# A nanobody against a Chloroflexota cold-shock protein

The target is a cold-shock protein from Chloroflexota, possibly a single domain of the full protein.

Target sequence: MTGKYIGRVKWYNAKKGYGFIVRGAGEEIFFHKSATVGDVEEYEEGQWILYDVETTTKGPEATDVEPYTGEPLS

The site spanned the target's N-terminal strand (Lys4 to Arg8), nearby Arg23, Gly24, Trp48 and Leu50, and the C-terminal stretch from Glu66 to Leu73.

Starting nanobody: QVQLQESGGGLVQPGGSLRLSCAASGSISRIENIGWYRQAPGKQREPVAISLSRGRLAYAEPVKGRFTISRDNAQNKVYLQMNSLKPEDTAVYYCWLREALTYAQSWGQGTQVTVSS

Folding the sequences together gives this model.
């Protein structure tokens, strides 16, 4: 199936360069800054985000992570 | 000024399918983003499927692979094909769009989808 995922940043540690995205139903997925597109230095809690998923030996990880600049809800 | 009208909701058994439609009318300059959000009782409204610029599509994780968004720009319509429905998909589904020139957002009134045996 084509298309990216939409999720929300759970938290991001800019000093260590990694964080987590909340998927659906409470699931979380890891992302490292090396898997992001562009020169975005920080991601804020609750920020909408677009991503793909890659399976690794440690489980699924987010790739091609980019901000989603669509509508904030509520 | 844009009005959005959803249709196609209803009651369906688990595993079933529904096709939602959204018709946009009024003065629409150019649609930047259009798609579907949903809200279950007691929960925040959440994105389901969004048609972005340049043919890009985005889906929430729980629906990717089961739902397909499509649009008919000539008729100013957007559709949501929902397959393999689960009780967790029960919600009011809202059509939403954002205009490119005005940056205005428009929301439909919603259509109820209920997935239950």
């Amino acid at each position: 199936m084509t298309g990216k995922y939409i999720g929300r940043v759970k938290w991001y540690n800019a000093k260590k360069g990694y964080g987590f995205i909340v998927r659906g139903a409470g699931e979380e997925i890891f992302f490292h800054k090396s898997a992001t597109v562009g020169d975005v230095e920080e991601y804020e809690e609750g920020q909408w985000i677009l991503y793909d998923v890659e399976t690794t030996t440690k489980g699924p990880e987010a790739t091609d992570v980019e901000p989603y600049t669509g509508e904030p809800l509520s | 000024q844009v009005q959005l009208q959803e249709s196609g909701g209803g009651l369906v058994q688990p595993g079933g399918s529904l096709r939602l439609s959204c018709a946009a009318s009024g003065s629409i300059s150019r649609i930047e983003n259009i798609g579907w959000y949903r809200q279950a009782p007691g929960k925040q409204r959440e994105p389901v499927a969004i048609s972005l610029s340049r043919g890009r599509l985005a889906y929430a994780e729980p629906v990717k692979g089961r739902f397909t968004i499509s649009r008919d720009n000539a008729q100013n319509k957007v559709y949501l094909q929902m397959n393999s429905l689960k009780p967790e998909d029960t919600a009011v589904y809202y059509c939403w769009l954002r205009e490119a020139l005005t940056y205005a957002q428009s929301w439909g009134q919603g259509t109820q989808v209920t997935v239950s045996s």

Residues are numbered sequentially along each chain, not by an antibody scheme. Nothing was assayed: all structures and effects on binding were predicted by a model.

## 1. Asn33 to Pro, Arg98 to Met

These edits were predicted to be highly detrimental to binding. The binder's Asn33 (CDR1) had grazed target Gly70, and Arg98 (CDR3) had grazed Thr69 to Glu71. The variant could not be docked reliably. With so little contact at stake, proline may have distorted the backbone.

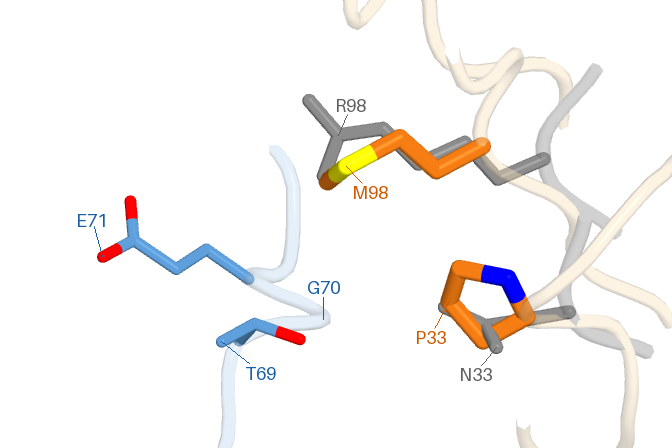
Asn33 to Pro and Arg98 to Met near Thr69, Gly70 and Glu71, with old side chains gray, new ones orange and target residues blue. Throughout, dashed lines are the polar contacts of just the one model drawn; some don't hold up in repeat predictions, and the text doesn't count them.

## 2. Trp96 to Lys, Gln105 to Arg

This pair was probably indistinguishable from the running best in predicted binding. Both CDR3 residues had rested against target Glu71. Arg105 formed a salt bridge with it, while Lys96 only brushed it, so the new charge pair may have offset lost packing.

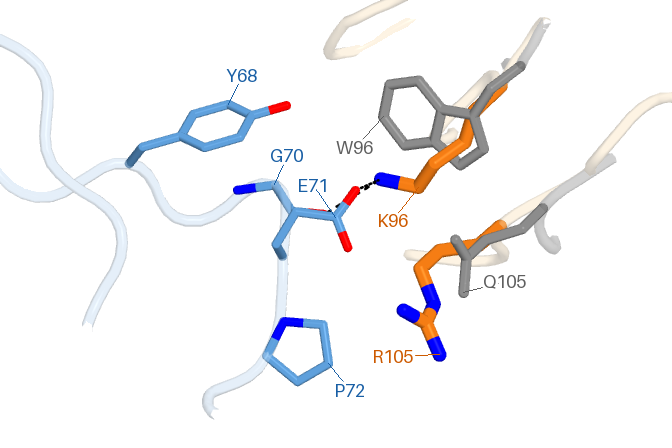
Trp96 to Lys and Gln105 to Arg near target Gly70, Glu71 and Pro72.

## 3. Asn33 to Met, Arg98 to Met

This variant was a stronger predicted binder and became the running best. Met33 packed against target Thr69, whereas Asn33 had only skimmed Gly70; Met98 stayed in light contact. The binder's Leu52 also gained packing with target Leu50, and Ala58 with Lys4. Variant 1 shared Met98, so methionine appeared to suit position 33 far better than proline, perhaps through its flexible, nonpolar reach.

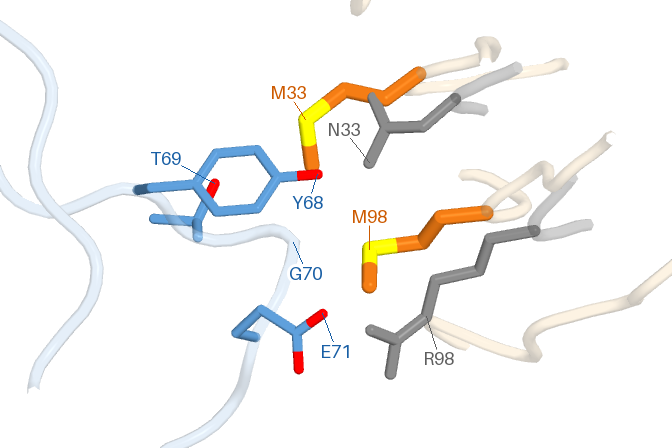
Asn33 to Met and Arg98 to Met near target Tyr68 to Glu71.

## 4. Ala58 to Val, Tyr59 to Lys

This variant was modelled as a much worse binder than the running best. In CDR2, Ala58 had packed against target Lys4 and Ile6, and Tyr59 had made backbone hydrogen bonds to both. No dependable pose emerged; branched valine may have crowded this strand pairing.

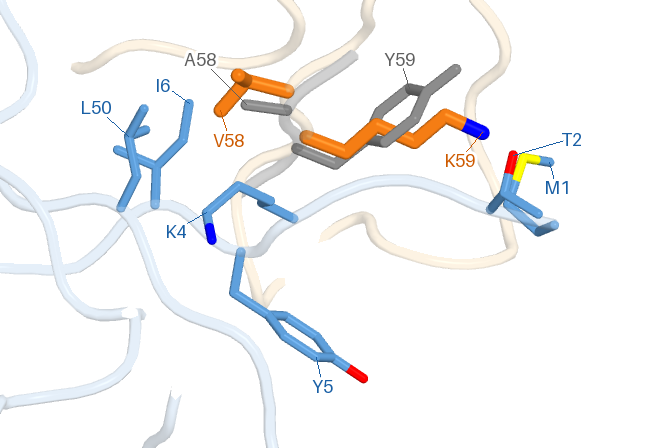
Ala58 to Val and Tyr59 to Lys, overlaid on the earlier pose near target Lys4 and Ile6.

## 5. Ala58 to Arg, Tyr59 to Asn

Introducing these edits brought a steep decline in predicted binding. The same contacts with target Lys4 and Ile6 were at stake, and the model could not place the variant. Arginine plausibly put too much bulk and positive charge beside Lys4, although losing the tyrosine could also account for it.

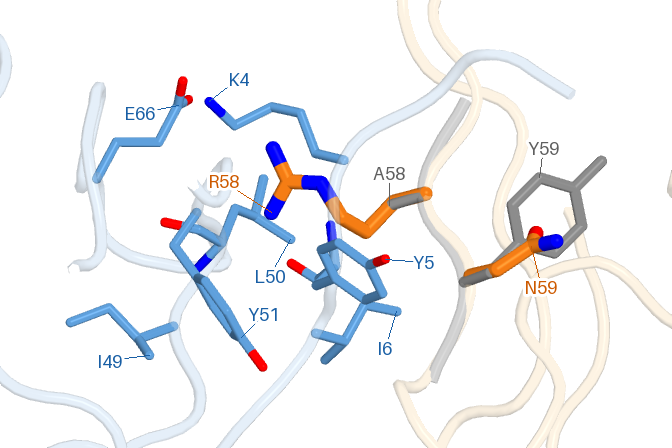
Ala58 to Arg and Tyr59 to Asn, overlaid on the earlier pose near target Lys4, Ile6 and Leu50.

## 6. Ile50 to Leu, Ala58 to Tyr

These edits appeared severely detrimental to modelled binding. The binder's Ile50 (CDR2) had packed against target Tyr68, and the variant found no convincing pose. Tyr59 was retained this time, suggesting that a ring in alanine's small space, or altered branching at position 50, was enough to disrupt the fit.

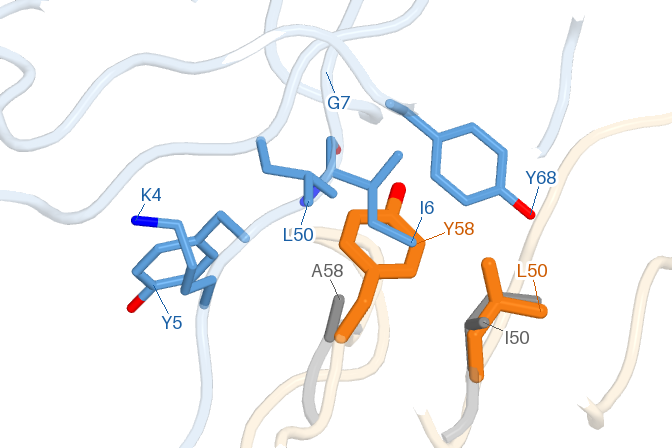
Ile50 to Leu and Ala58 to Tyr, overlaid on the earlier pose near target Ile6 and Tyr68.

## 7. Leu57 to Glu, Tyr59 to Glu

This pair was predicted to harm binding greatly. Both CDR2 residues had hydrogen-bonded to the backbone of target Lys4, and the variant's placement was uncertain. Glutamates might seem to complement a lysine, but these contacts came from the main chain, which the original side chains may have helped position.

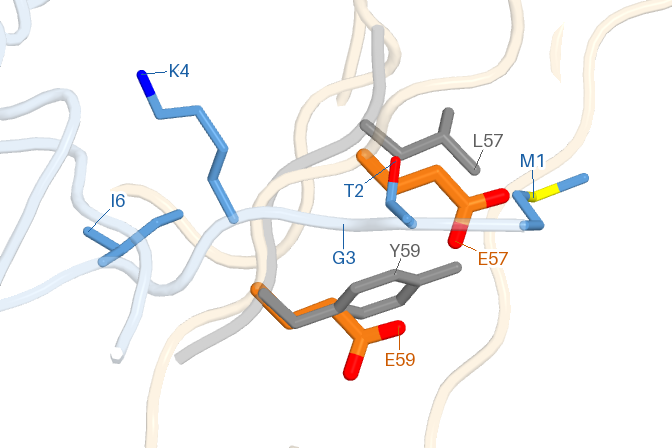
Leu57 to Glu and Tyr59 to Glu near target Met1 to Lys4 and Ile6.

## 8. Leu52 to Ile, Tyr59 to His

This variant was probably far looser than the running best, by prediction. His59 kept the backbone bonds to target Lys4 and Ile6. Ile52 (CDR2) still met target Leu50 but lost Tyr68, and the binder's Arg56 came close to the like-charged Lys4. Reduced packing and repulsion may both have contributed.

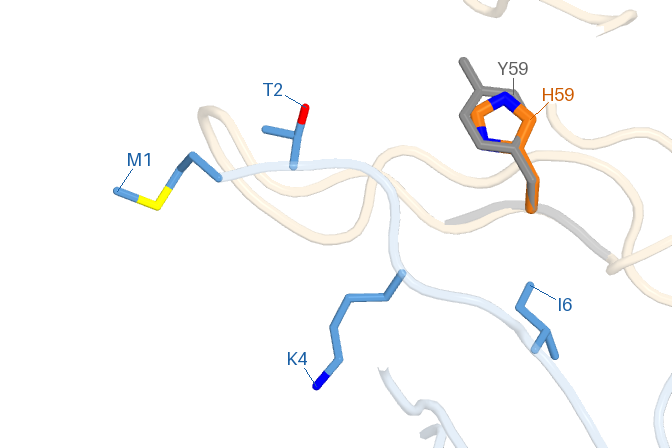
Tyr59 to His near target Lys4 and Ile6.

## 9. Leu52 to Ala, Ala58 to Tyr

Set against the running best, this variant was a much weaker predicted binder. No credible complex was obtained. Alanine probably could not reach target Leu50 and Tyr68 as Leu52 had, while Tyr58 again added bulk beside Lys4 and Ile6.

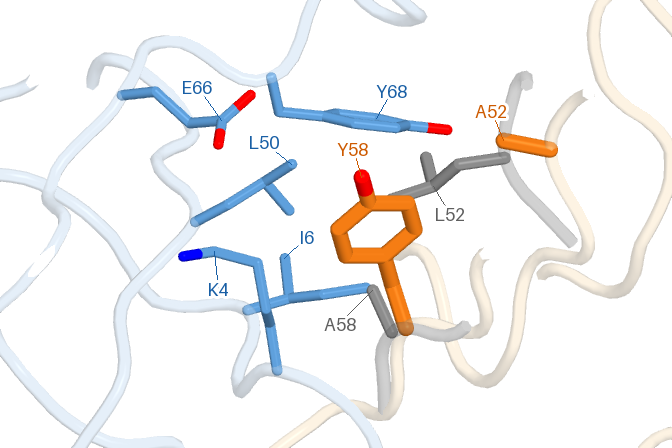
Leu52 to Ala and Ala58 to Tyr, overlaid on the earlier pose near target Ile6, Leu50 and Tyr68.

## 10. Leu52 to Ile, Tyr59 to Val

This variant was computed to bind far worse than the running best. Neither Leu52's packing nor Tyr59's backbone bonds could be traced, as the pose was unreliable. Variant 8 had docked with the same Ile52, suggesting that histidine stood in for tyrosine better than valine did.

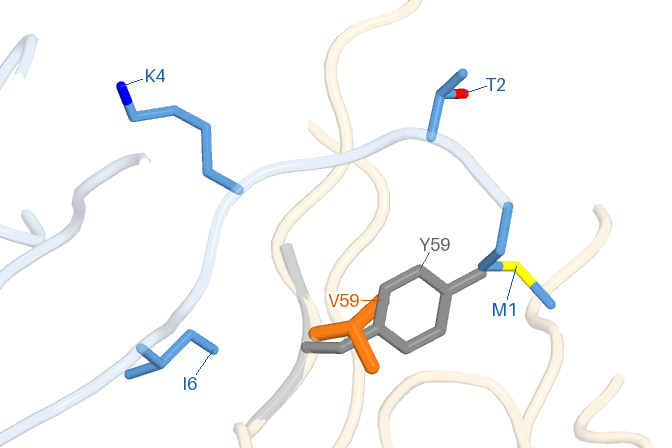
Tyr59 to Val, overlaid on the earlier pose near target Lys4 and Ile6.

## 11. Leu57 to Phe, Tyr59 to Ile

These edits produced a large drop in predicted binding. The variant had no well-defined pose to replace the pairing with target Lys4 and Ile6. Hydrophobic replacements failed like the acidic ones of variant 7, hinting that shape mattered here.

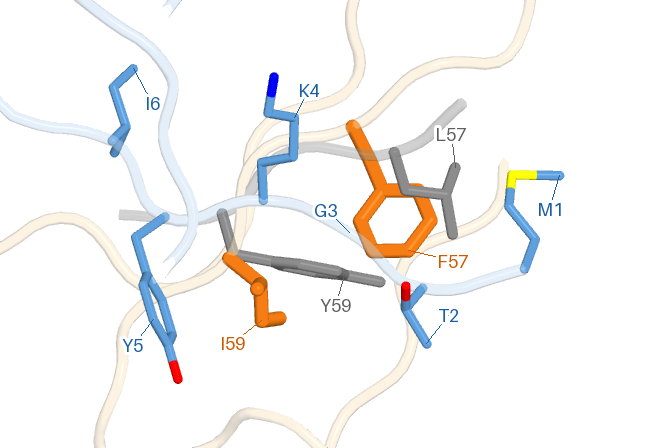
Leu57 to Phe and Tyr59 to Ile near target Met1 to Ile6.

## 12. Ile50 to Val, Gln105 to Leu

This pair appeared very damaging to predicted binding. The binder's Ile50 had packed against target Tyr68, while Gln105 had only brushed Pro72. The variant did not dock convincingly. Valine may have been too short to reach the tyrosine, though the edits were not tested separately.

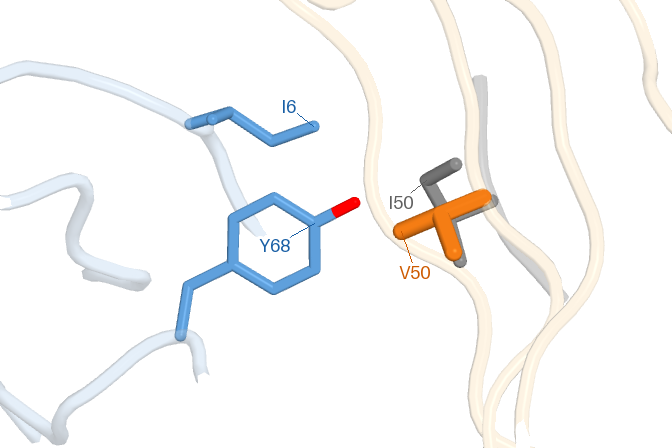
Ile50 to Val near target Ile6 and Tyr68.

## 13. Met98 to Lys, Tyr103 to Gly

These CDR3 edits were predicted to benefit binding, and both entered the running best. Met98 had grazed target Thr69 and Gly70, whereas Lys98 hydrogen-bonded to the Thr69 backbone, as suits a long side chain tipped with a donor. Position 103 made no steady contact before or after, but glycine may have helped by reshaping the loop.

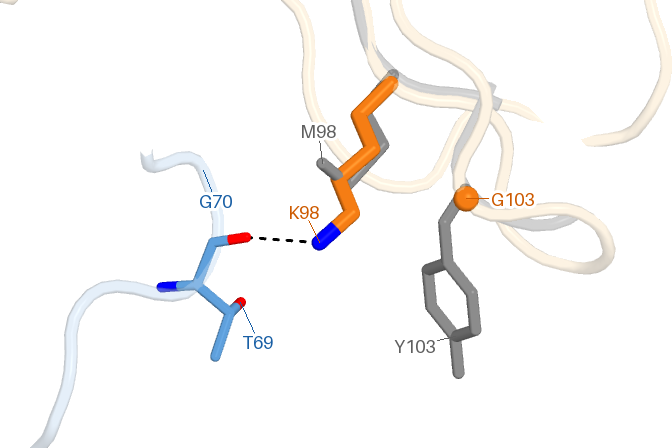
Met98 to Lys and Tyr103 to Gly near target Thr69 and Gly70.

## 14. Glu32 to Arg, Met33 to Val

This CDR1 pair was expected to bind far more loosely than the running best. Glu32 had skimmed target Thr69, and Met33 had packed against Thr69 and Gly70. Neither replacement held a contact, and the binder's Leu52 lost target Leu50. Valine was probably too short, though the charge reversal may also have mattered.

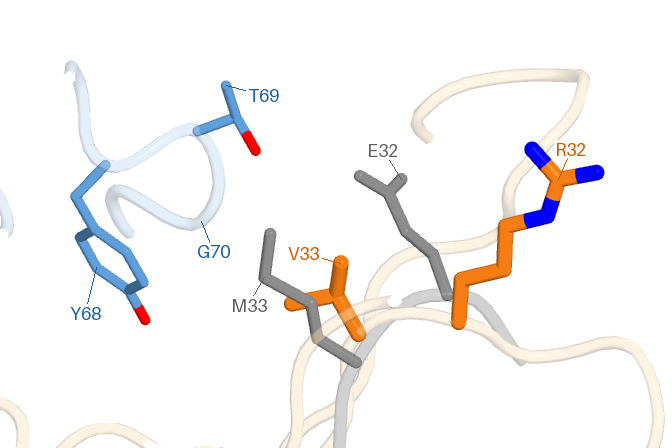
Glu32 to Arg and Met33 to Val near target Tyr68, Thr69 and Gly70.

## 15. Met33 to Arg, Tyr59 to Asp

This variant was a far weaker binder in the model. It put charges both where Met33 had packed against target Thr69 and Gly70 and where Tyr59 had paired with the strand. Without a trustworthy pose, the contacts could not show which mattered more.

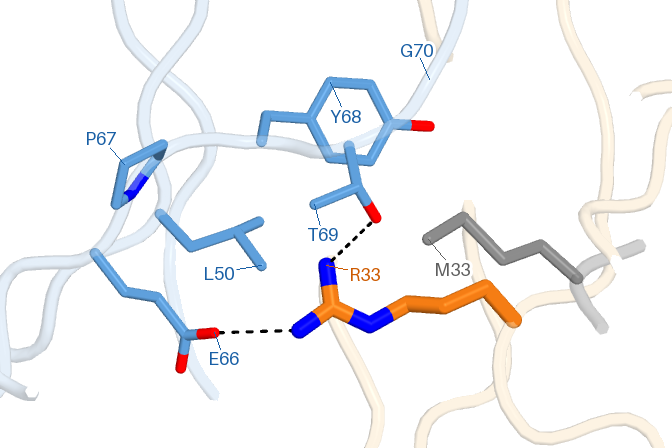
Met33 to Arg near target Tyr68, Thr69 and Gly70.

## 16. Arg56 to Tyr, Tyr59 to Ile

This variant was predicted to be a much worse binder than the running best. Arg56 (CDR2) had formed a salt bridge with target Glu66, whereas neutral Tyr56 made no lasting contact. Ile59 kept the backbone bonds, but the binder's Leu52 lost target Leu50 and its framework Lys64 lost Gly3, suggesting a wider loosening.

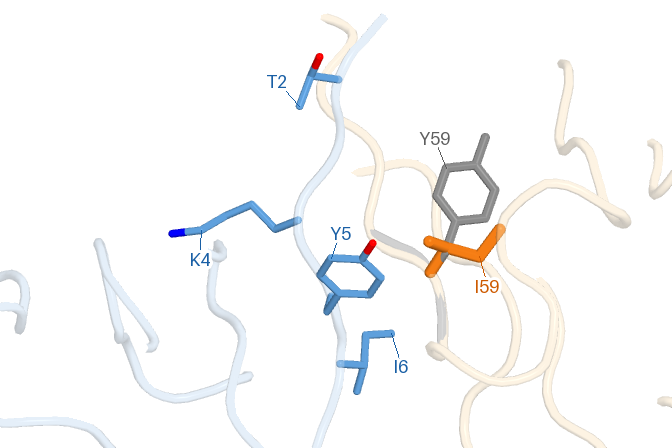
Tyr59 to Ile near target Lys4, Tyr5 and Ile6.

## 17. Arg56 to His, Tyr59 to Arg

These edits led to a sharp decline in predicted binding. His56 gave up the salt bridge to target Glu66 and only grazed Thr2, while Arg59 preserved the backbone bonds. The binder's Lys64 gained a hydrogen bond to target Tyr5 but lost Gly3, and Leu52 again lost Leu50. Strand pairing alone seemed insufficient.

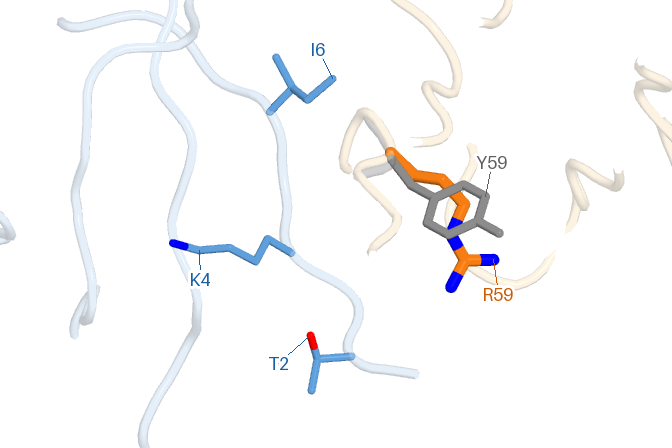
Tyr59 to Arg near target Thr2, Lys4 and Ile6.

## The resulting design

Variant 13 was the overall best, carrying Asn33 to Met, Arg98 to Lys and Tyr103 to Gly. It was predicted to bind far better than the start, with moderate confidence in the interface.

Final sequence: QVQLQESGGGLVQPGGSLRLSCAASGSISRIEMIGWYRQAPGKQREPVAISLSRGRLAYAEPVKGRFTISRDNAQNKVYLQMNSLKPEDTAVYYCWLKEALTGAQSWGQGTQVTVSS

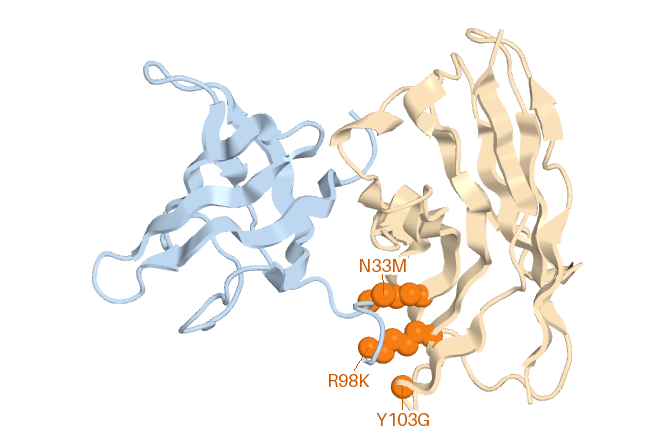
The final complex, with the target pale blue, the binder pale orange and side chains that differ from the start as orange spheres.

## What this target wants

The predictions favored keeping CDR2 intact. The binder's Leu57 and Tyr59 paired with the target's N-terminal strand, small Ala58 fitted against Ile6, and Arg56 supplied a positive partner for Glu66. Aliphatic Ile50 and Leu52 covered target Tyr68 and Leu50, respectively. Untested framework residues added contacts, including Tyr37 with target Tyr68, Pro47 with Ile6 and Trp48, and Lys64 with Gly3.

Gains came near target Thr69 and Gly70, where the predictions favored long, nonpolar methionine at binder position 33 and hydrogen-bonding lysine at 98, accompanied by Gly103.

They argued against proline, valine or arginine at 33, enlarging Ala58, removing the Arg56 charge, and replacing Ile50, Leu52, Leu57 or Tyr59. Every edit came with a partner, so these preferences for individual positions remain inferences.